# Side-chain replacements in a nanobody against a universal stress protein

Our target was a nucleotide-binding universal stress protein of the UspA family, from Dehalogenimonas.

Target sequence: MNKFHTILVPVAGRPEDEDALEMACQLARLSGDVKVIVTNIISIDRSLPLDAEVESEIAKSEAILARFENLAKKFGYPIETNLLQARLVAPAIVDEAVEQKADAIVIGSAYKTRFGEFSLGDVVPYILQHAPCRVILNHRPASL

Starting nanobody, numbered sequentially along the chain: EVQLVESGGGLVQAGGSLRLSCVASGITVKDTFMAWYRQPPGNERDWVATIFGSKIIYADSVKGRFTVSRDNAKNTLYLQMNSLEPEDTATYYCWDGLRYIWGQGTLVTVSS

Here is the predicted structure of the unmutated complex.
């Protein structure tokens, strides 16, 4: 059985992100010496400085992270939260995994199609290709 | 500075009961994530129960038999273990989840 020391859970506030957090908490709770970091990325348009503080976006991010702190209490494992600003969400997640020395990225996805075919969107495939560590994908099928 | 000291372990026959205590110093038990874990001989550590505020969550294997409580005046967390089975034999650890601090453990042996 592989040991985890740091698990990164990127969230955007979708229902599948809650599933990802639940899985991460269950994995971490097995040993109790695992840090779970929940990260929300604010995408900053190139017309603005990267450190621009858009109050409405910051408020949305803080509300998402607060909700996930409450979910972590329900799931019975403590988390750390952070808010990041970046031009591109997926590279920022990979960079954060490196920065935090994450052993795993736990990501939620839900069934969706693009042009009539199954799609994971743009973020998940990028992370699967470039992650510095294991990626655990918790996927909601079409029937859920 | 933060210390967790477990006590109350010992030898007990199957079907018996035992209450473990975890006395905390340097933290306030009501304001943190606290948990009980156990490590059976030769096996990996298993989660037993977690308490944060008024919420308590139990592992399926102990639900209905074990009860977590606390005494805030004594800054002490308790694990009441009833209907003990040989598979409950383990070293039991108290844990502070915000600081990732463990107690030294207390051994519980359940004989058939």
């Amino acid at each position: 059985m592989n040991k985890f020391h740091t698990i990164l859970v990127p969230v955007a506030g979708r229902p599948e992100d809650e599933d990802a957090l639940e899985m991460a908490c269950q994995l971490a709770r097995l040993s109790g010496d695992v840090k779970v970091i929940v990260t929300n990325i604010i995408s900053i348009d190139r017309s603005l400085p990267l450190d621009a503080e858009v109050e409405s976006e910051i408020a949305k991010s803080e509300a998402i992270l607060a909700r996930f702190e409450n979910l972590a209490k329900k799931f019975g494992y403590p988390i750390e939260t952070n808010l990041l600003q970046a031009r591109l969400v997926a590279p920022a997640i990979v960079d954060e995994a490196v920065e935090q020395k994450a052993d795993a990225i736990v990501i939620g996805s839900a069934y969706k199609t693009r042009f009539g075919e199954f799609s994971l969107g743009d973020v998940v495939p990028y992370i699967l290709q470039h992650a510095p560590c294991r990626v655990i994908l918790n996927h909601r099928p079409a029937s859920l | 500075e933060v210390q967790l000291v477990e006590s109350g372990g010992g030898l007990v026959q199957a079907g018996g009961s035992l209450r473990l205590s975890c006395v905390a110093s340097g933290i306030t038990v009501k304001d943190t994530f606290m948990a009980w874990y156990r490590q059976p001989p030769g096996n990996e550590r298993d989660w037993v129960a977690t308490i944060f505020g008024s919420k308590i969550i139990y592992a399926d294997s102990v639900k209905g038999r074990f009860t977590v409580s606390r005494d805030n005046a004594k800054n002490t967390l308790y694990l009441q273990m009833n209907s003990l089975e040989p598979e409950d034999t383990a070293t039991y650890y108290c844990w502070d989840g915000l600081r990732y601090i463990w107690g030294q453990g207390t051994l519980v042996t359940v004989s058939s």

All structures and binding effects here were predicted by computer rather than measured.

## Round 1: F52D+Y100I

We began with two of the binder's aromatic residues. Phe52, in CDR2, rested against target Lys73. Tyr100, in CDR3, touched Asp33 and Val34 in a target loop and hydrogen-bonded to the Val34 backbone.

The predicted grip of F52D+Y100I on the target loosened drastically. The model found no reliable placement for the binder. Losing aromatic surface was a plausible cause, but either replacement could have been responsible.

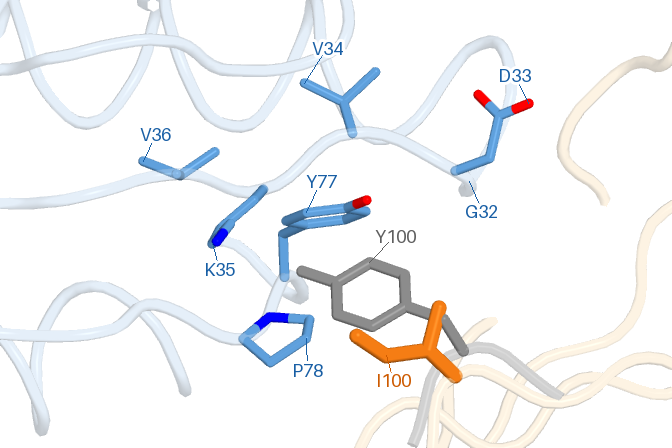
Y100I laid onto the starting pose near target Asp33 and Val34, with the old side chain gray, the new one orange and target residues blue. Dashes in these pictures mark polar contacts in a single prediction; the description keeps to bonds found in a majority of the models.

## Round 2: F33N+W95L

Binder Phe33, in CDR1, lay against target Lys73, Gly76, Tyr77 and Pro78, where a helix ran into a loop. Binder Trp95, in CDR3, met target Gly32, Tyr77 and Pro78 and hydrogen-bonded to the Gly32 backbone.

For F33N+W95L, predicted binding deteriorated severely. No convincing complex emerged, perhaps because these smaller side chains could not cover the surface that the rings had shared.

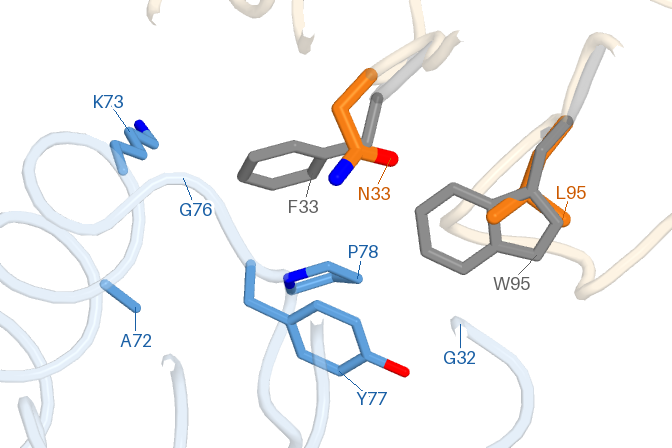
F33N+W95L overlaid on the starting pose, with target Gly32, Tyr77 and Pro78.

## Round 3: F33L+W95F

The same binder pair, both touching target Tyr77 and Pro78, next became leucine and phenylalanine.

The model reported greatly impaired binding for F33L+W95F, and it could not settle on an arrangement. Both positions had stayed hydrophobic, so greasiness alone was apparently insufficient for at least one of them.

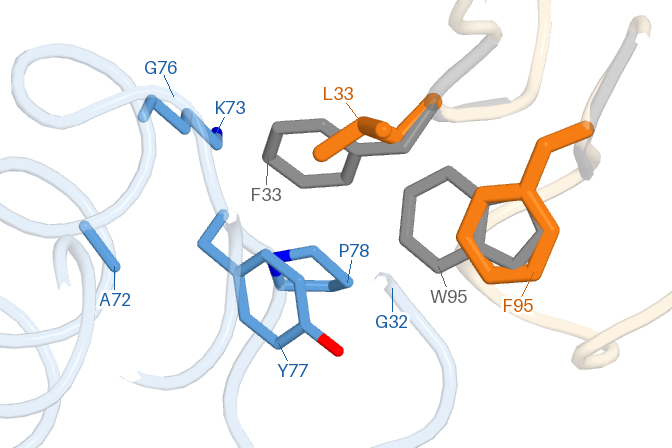
F33L+W95F superimposed on the starting pose, beside target Gly32, Gly76 and Pro78.

## Round 4: F33R+K55F

Here arginine replaced binder Phe33 against the target's Gly76 loop, while phenylalanine replaced Lys55, a CDR2 residue with no lasting target contact.

Relative to the current lead, still the starting design, F33R+K55F was predicted to bind far worse. With no dependable structure to inspect, we could not separate the effects of the two replacements.

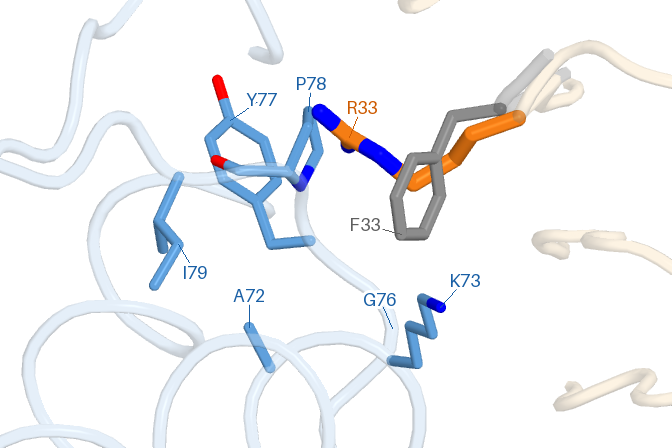
F33R from the double variant, laid onto the starting pose near target Lys73 and Pro78.

## Round 5: F33R

Now F33R came alone, removing the binder ring that spanned target Lys73 to Pro78.

Predicted affinity for F33R went down steeply, and the binder's position was again uncertain. This replacement was thus damaging enough by itself. A flexible, positive side chain presumably made a poor substitute for a nonpolar ring, especially beside a target lysine.

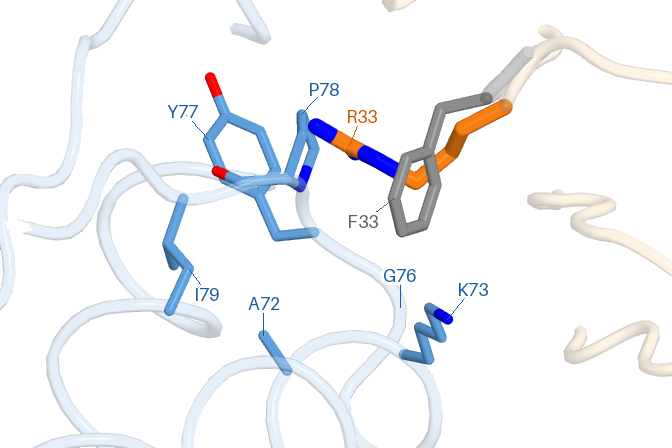
F33R alone on the starting pose, with target Lys73, Gly76, Tyr77 and Pro78.

## Round 6: Y100F

This replacement removed just the hydroxyl from binder Tyr100, the residue that touched target Asp33 and Val34 and hydrogen-bonded to the latter's backbone.

The modelled grip of Y100F tightened, and it became the current lead. The hydrogen bond was gone, and the ring now lay against target Val34 and Lys35. Why might that have helped? Burying a hydroxyl means stripping away its water, and the bond may not have repaid that cost.

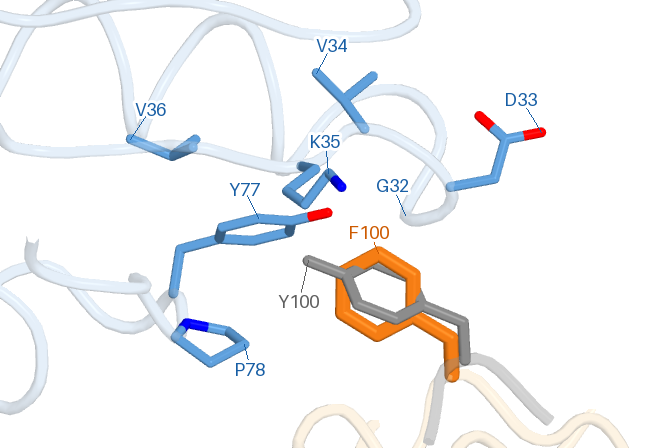
Y100F beside target Asp33, Val34 and Lys35.

## Round 7: W95D

Binder Trp95 bridged two target loops, with Gly32 on one side and Tyr77 and Pro78 on the other. It became aspartate.

For W95D, computed binding deteriorated a great deal, and no trustworthy complex was found. Aspartate offered neither the broad ring nor its hydrogen-bond donor, and it likely put a charge where nonpolar packing was needed.

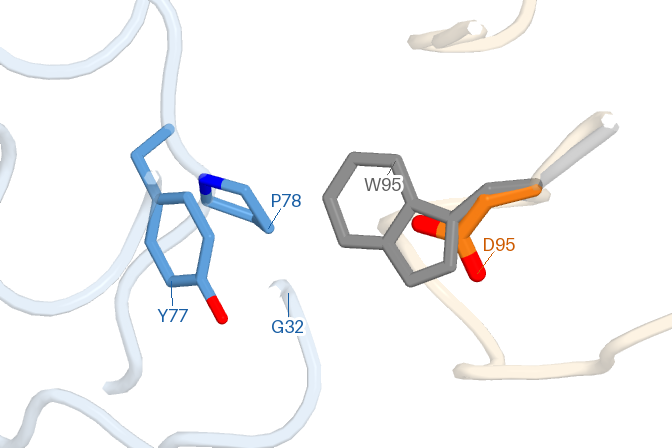
W95D overlaid on the current lead's pose, with target Gly32, Tyr77 and Pro78.

## Round 8: F33L

Leucine again replaced binder Phe33 against target Lys73 and the Gly76 loop, this time with the binder's Trp95 intact.

The model's output for F33L was sharply impaired binding, with no well-defined placement. Since leucine is also hydrophobic, this suggested that the site depended on the ring's size or flatness.

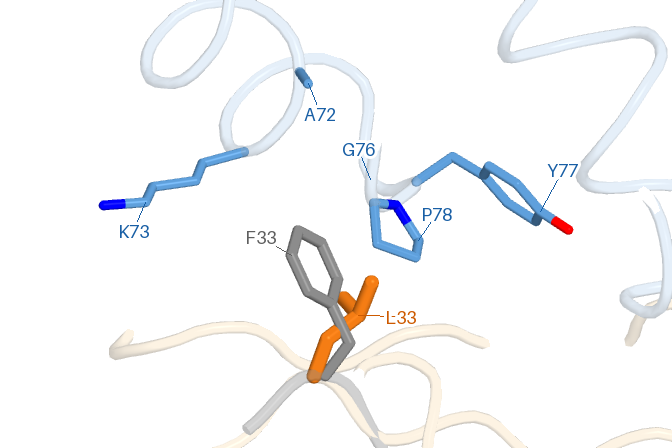
F33L set onto the current lead's pose, near target Lys73, Gly76 and Pro78.

## Round 9: F33Y+W95Y

Binder Phe33 and Trp95, the rings sharing target Tyr77 and Pro78, both became tyrosine.

Relative to the current lead, F33Y+W95Y was expected to bind much worse, and its contacts could not be assigned. Keeping both positions aromatic was not enough. The added hydroxyl at 33, the lost indole at 95, or both might have been to blame.

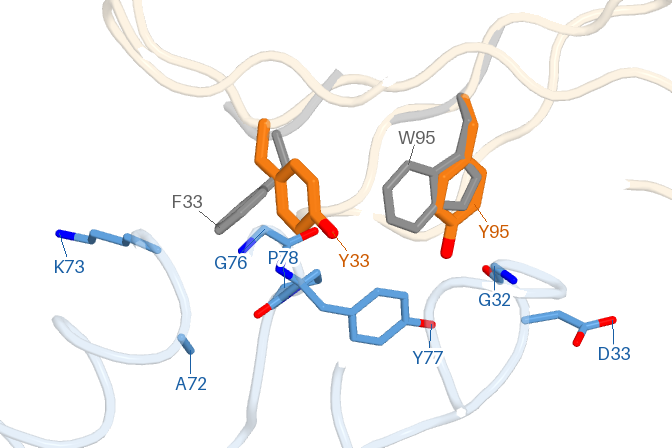
F33Y+W95Y superimposed on the current lead's pose, with target Gly32, Tyr77 and Pro78.

## Round 10: F100E

Next, glutamate replaced binder Phe100, which leaned on target Val34 and Lys35.

Predicted affinity for F100E went far down. You might have expected a salt bridge to target Lys35, but the model produced no reliable complex. Losing the ring and bringing a negative charge near target Asp33 could both have contributed.

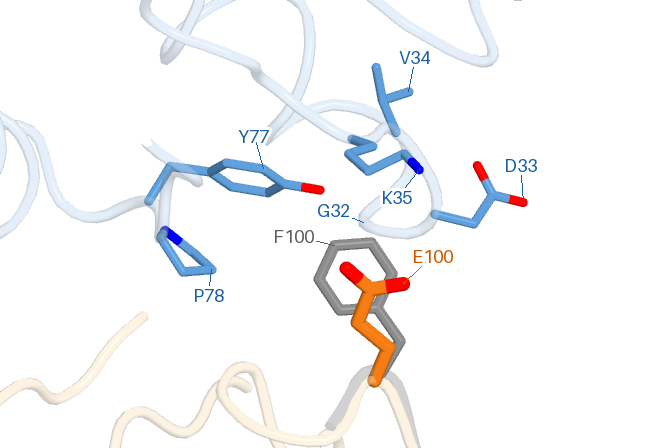
F100E laid onto the current lead's pose, beside target Asp33, Val34 and Lys35.

## Round 11: F100T

The same binder ring, against target Val34 and Lys35, was exchanged for a small, uncharged threonine.

The computed grip of F100T loosened greatly. Thr100 only grazed target Gly32, and the ring's contacts had disappeared. Since no charge was introduced, the simplest reading was that this position needed more reach and nonpolar surface.

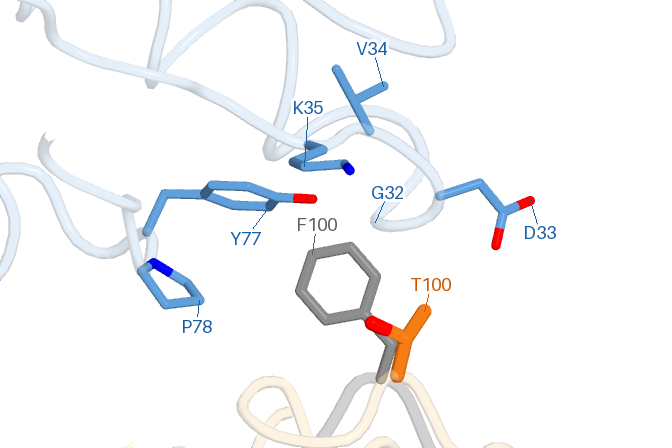
F100T with target Gly32, Val34 and Lys35.

## Round 12: M34L+I57V

Binder Met34, in CDR1, had no persistent contact with the target. Ile57, in CDR2, just brushed target Lys74, Phe75 and Gly76.

For M34L+I57V, predicted binding improved, and both replacements joined Y100F in the current lead. Leu34 still made no regular contact, while Val57 skimmed the same target residues plus Arg29 and Lys73. Elsewhere, binder Thr50 gained a hydrogen bond to the backbone of target Gly76. CDR2 may have settled more snugly, though neither replacement could be credited alone.

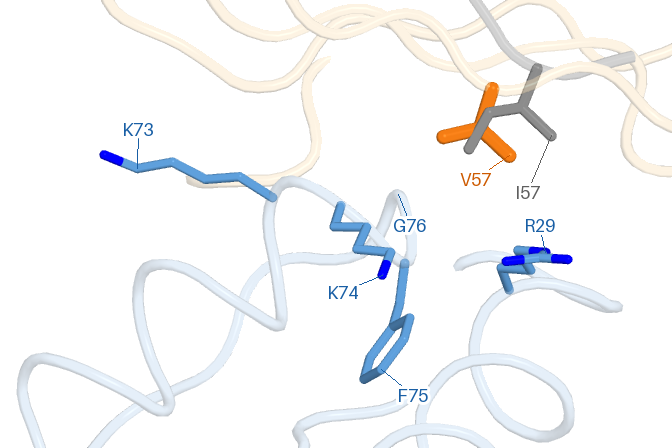
I57V near target Arg29, Lys74, Phe75 and Gly76.

## Round 13: G97S

Binder Gly97, in CDR3, made only glancing contact with target Pro78. Serine gave it a small side chain.

The model indicated heavily impaired binding for G97S and could not place the binder with confidence. So faint a contact did not explain this. Perhaps there was no room for a side chain, or CDR3 needed a backbone shape that favored glycine.

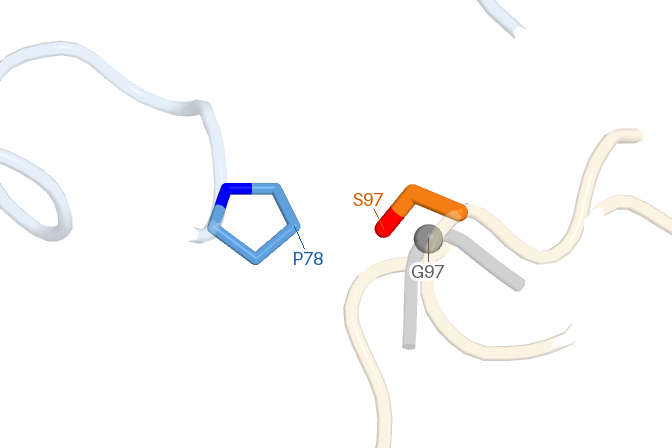
G97S overlaid on the current lead's pose, next to target Pro78.

## Round 14: V57L

Binder Val57, lightly touching target Arg29 and the stretch from Lys73 to Gly76, became leucine.

Relative to the current lead, V57L was predicted to bind worse. Leu57 no longer brushed target Lys73 or Lys74, and binder Thr50 lost its hydrogen bond to target Gly76. That bond had also been absent with isoleucine, so the smaller valine may have let its neighbor approach the target.

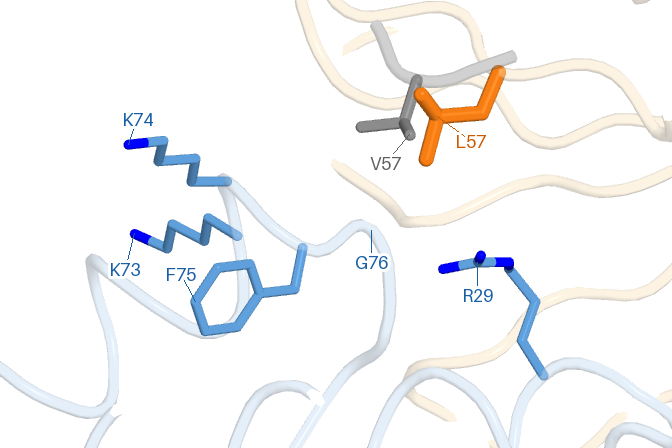
V57L with target Arg29, Lys73, Lys74 and Gly76.

## Round 15: K55F

By now binder Lys55 lay at the fringe of target Lys73. Its replacement by phenylalanine, previously paired with F33R, came alone.

Predicted affinity for K55F went up, and it was carried into the current lead. Phe55 nestled against target Lys73 and Lys74. The ring likely covered their hydrocarbon stems, while removing a positive charge may have eased repulsion. Any such benefit in round 4 had apparently been masked by F33R.

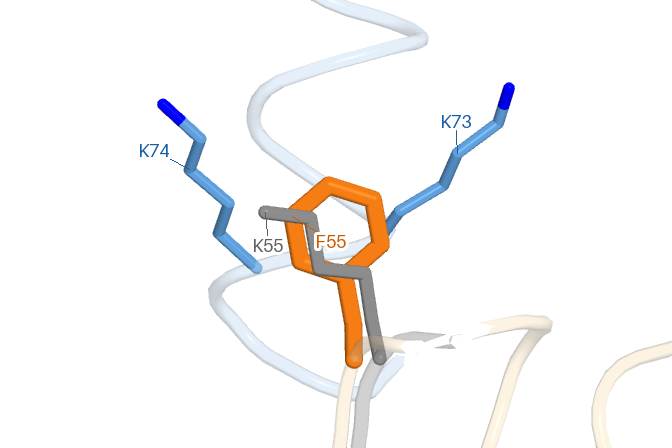
K55F beside target Lys73 and Lys74.

## Round 16: F55D

That new binder ring, resting on target Lys73 and Lys74, then became aspartate.

The predicted grip of F55D neither tightened nor loosened appreciably, and the current lead kept Phe55. Asp55 stayed against target Lys73 and formed a salt bridge with Lys74. Lysine has a greasy stem and a charged tip, and engaging either seemed to serve about equally well.

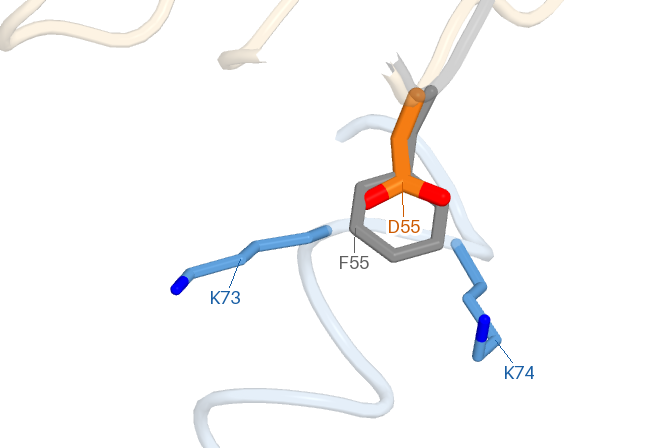
F55D beside target Lys73 and Lys74.

## Round 17: W95F

Phenylalanine alone now replaced binder Trp95, which touched target Gly32, Tyr77 and Pro78 and hydrogen-bonded to the Gly32 backbone.

For W95F, modelled binding deteriorated sharply. Phe95 retained only the contact with Gly32, without the hydrogen bond, and binder Phe33 lost a contact it had acquired with target Ala72. Binder Leu98 and Trp102 gained packing against target Pro78 and Asp33, respectively, but this did not compensate. Tryptophan's span and its ring NH both plausibly mattered.

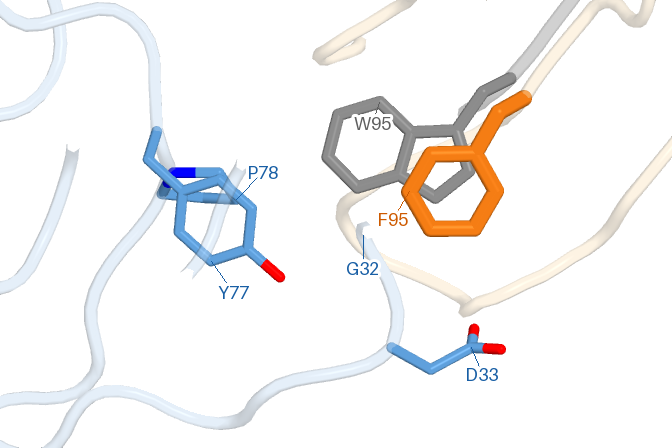
W95F with target Gly32, Asp33, Tyr77 and Pro78.

## Round 18: L98I

Binder Leu98, in CDR3, scarcely reached target Pro78. Isoleucine moved the branch in its side chain.

The model returned essentially unaltered binding for L98I, so Leu98 stayed. Ile98 made the same marginal contact, suggesting that the difference in shape mattered little here.

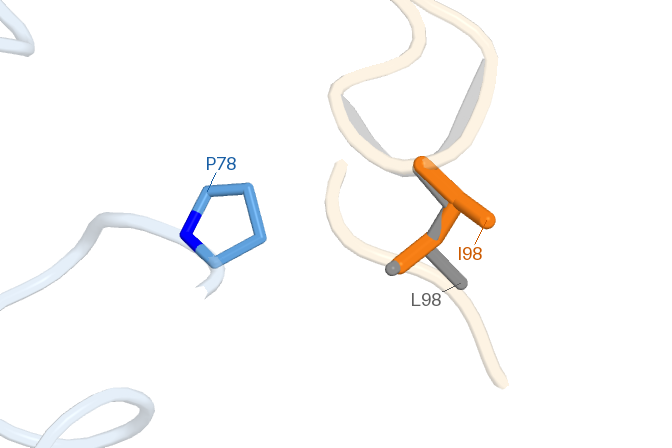
L98I next to target Pro78.

## The final design: M34L+K55F+I57V+Y100F

The best design overall was the one from round 15. It was predicted to bind far better than the starting nanobody, and its interface was modelled with confidence.

Final sequence: EVQLVESGGGLVQAGGSLRLSCVASGITVKDTFLAWYRQPPGNERDWVATIFGSFIVYADSVKGRFTVSRDNAKNTLYLQMNSLEPEDTATYYCWDGLRFIWGQGTLVTVSS

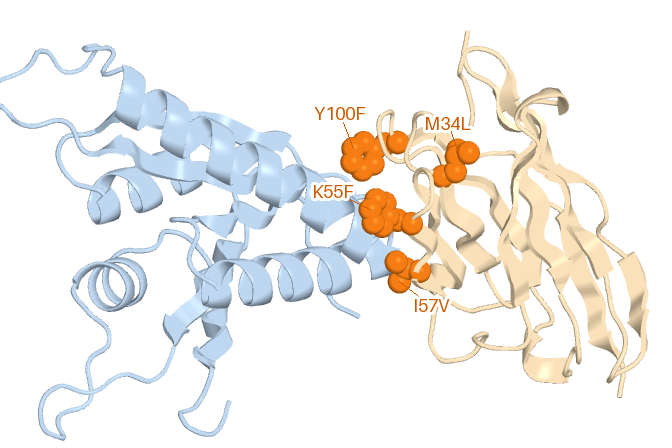
The whole final complex, with the target pale blue, the binder pale orange and the side chains of M34L+K55F+I57V+Y100F as orange spheres.

So what did this target want from a binder? The predictions favored particular aromatic side chains against its Gly32 and Gly76 loops. Binder Phe33 covered target Ala72, Lys73 and Gly76 through Pro78, and Trp95 bridged the loops while bonding to the Gly32 backbone. Binder position 100 did best with phenylalanine, which ended up against target Gly32, Asp33 and Val34.

Around that core, binder Tyr37 hydrogen-bonded to the backbones of target Arg29 and Gly32, and Thr50 to that of Gly76. Binder Trp47, Phe52 and Trp102 met target Arg29, Lys73 and Gly32, respectively. None of these was replaced on its own, so their preferences remained open.

At the binder's edge, the predictions favored phenylalanine or aspartate over lysine at 55, facing the target's lysines, and a compact valine at 57, which arrived together with Leu34. Position 98 accepted leucine or isoleucine. The things to avoid, by these predictions, were leucine or arginine at 33, smaller substitutes for Trp95, glutamate or threonine at 100, leucine at 57, and even a side chain as small as serine's in place of Gly97.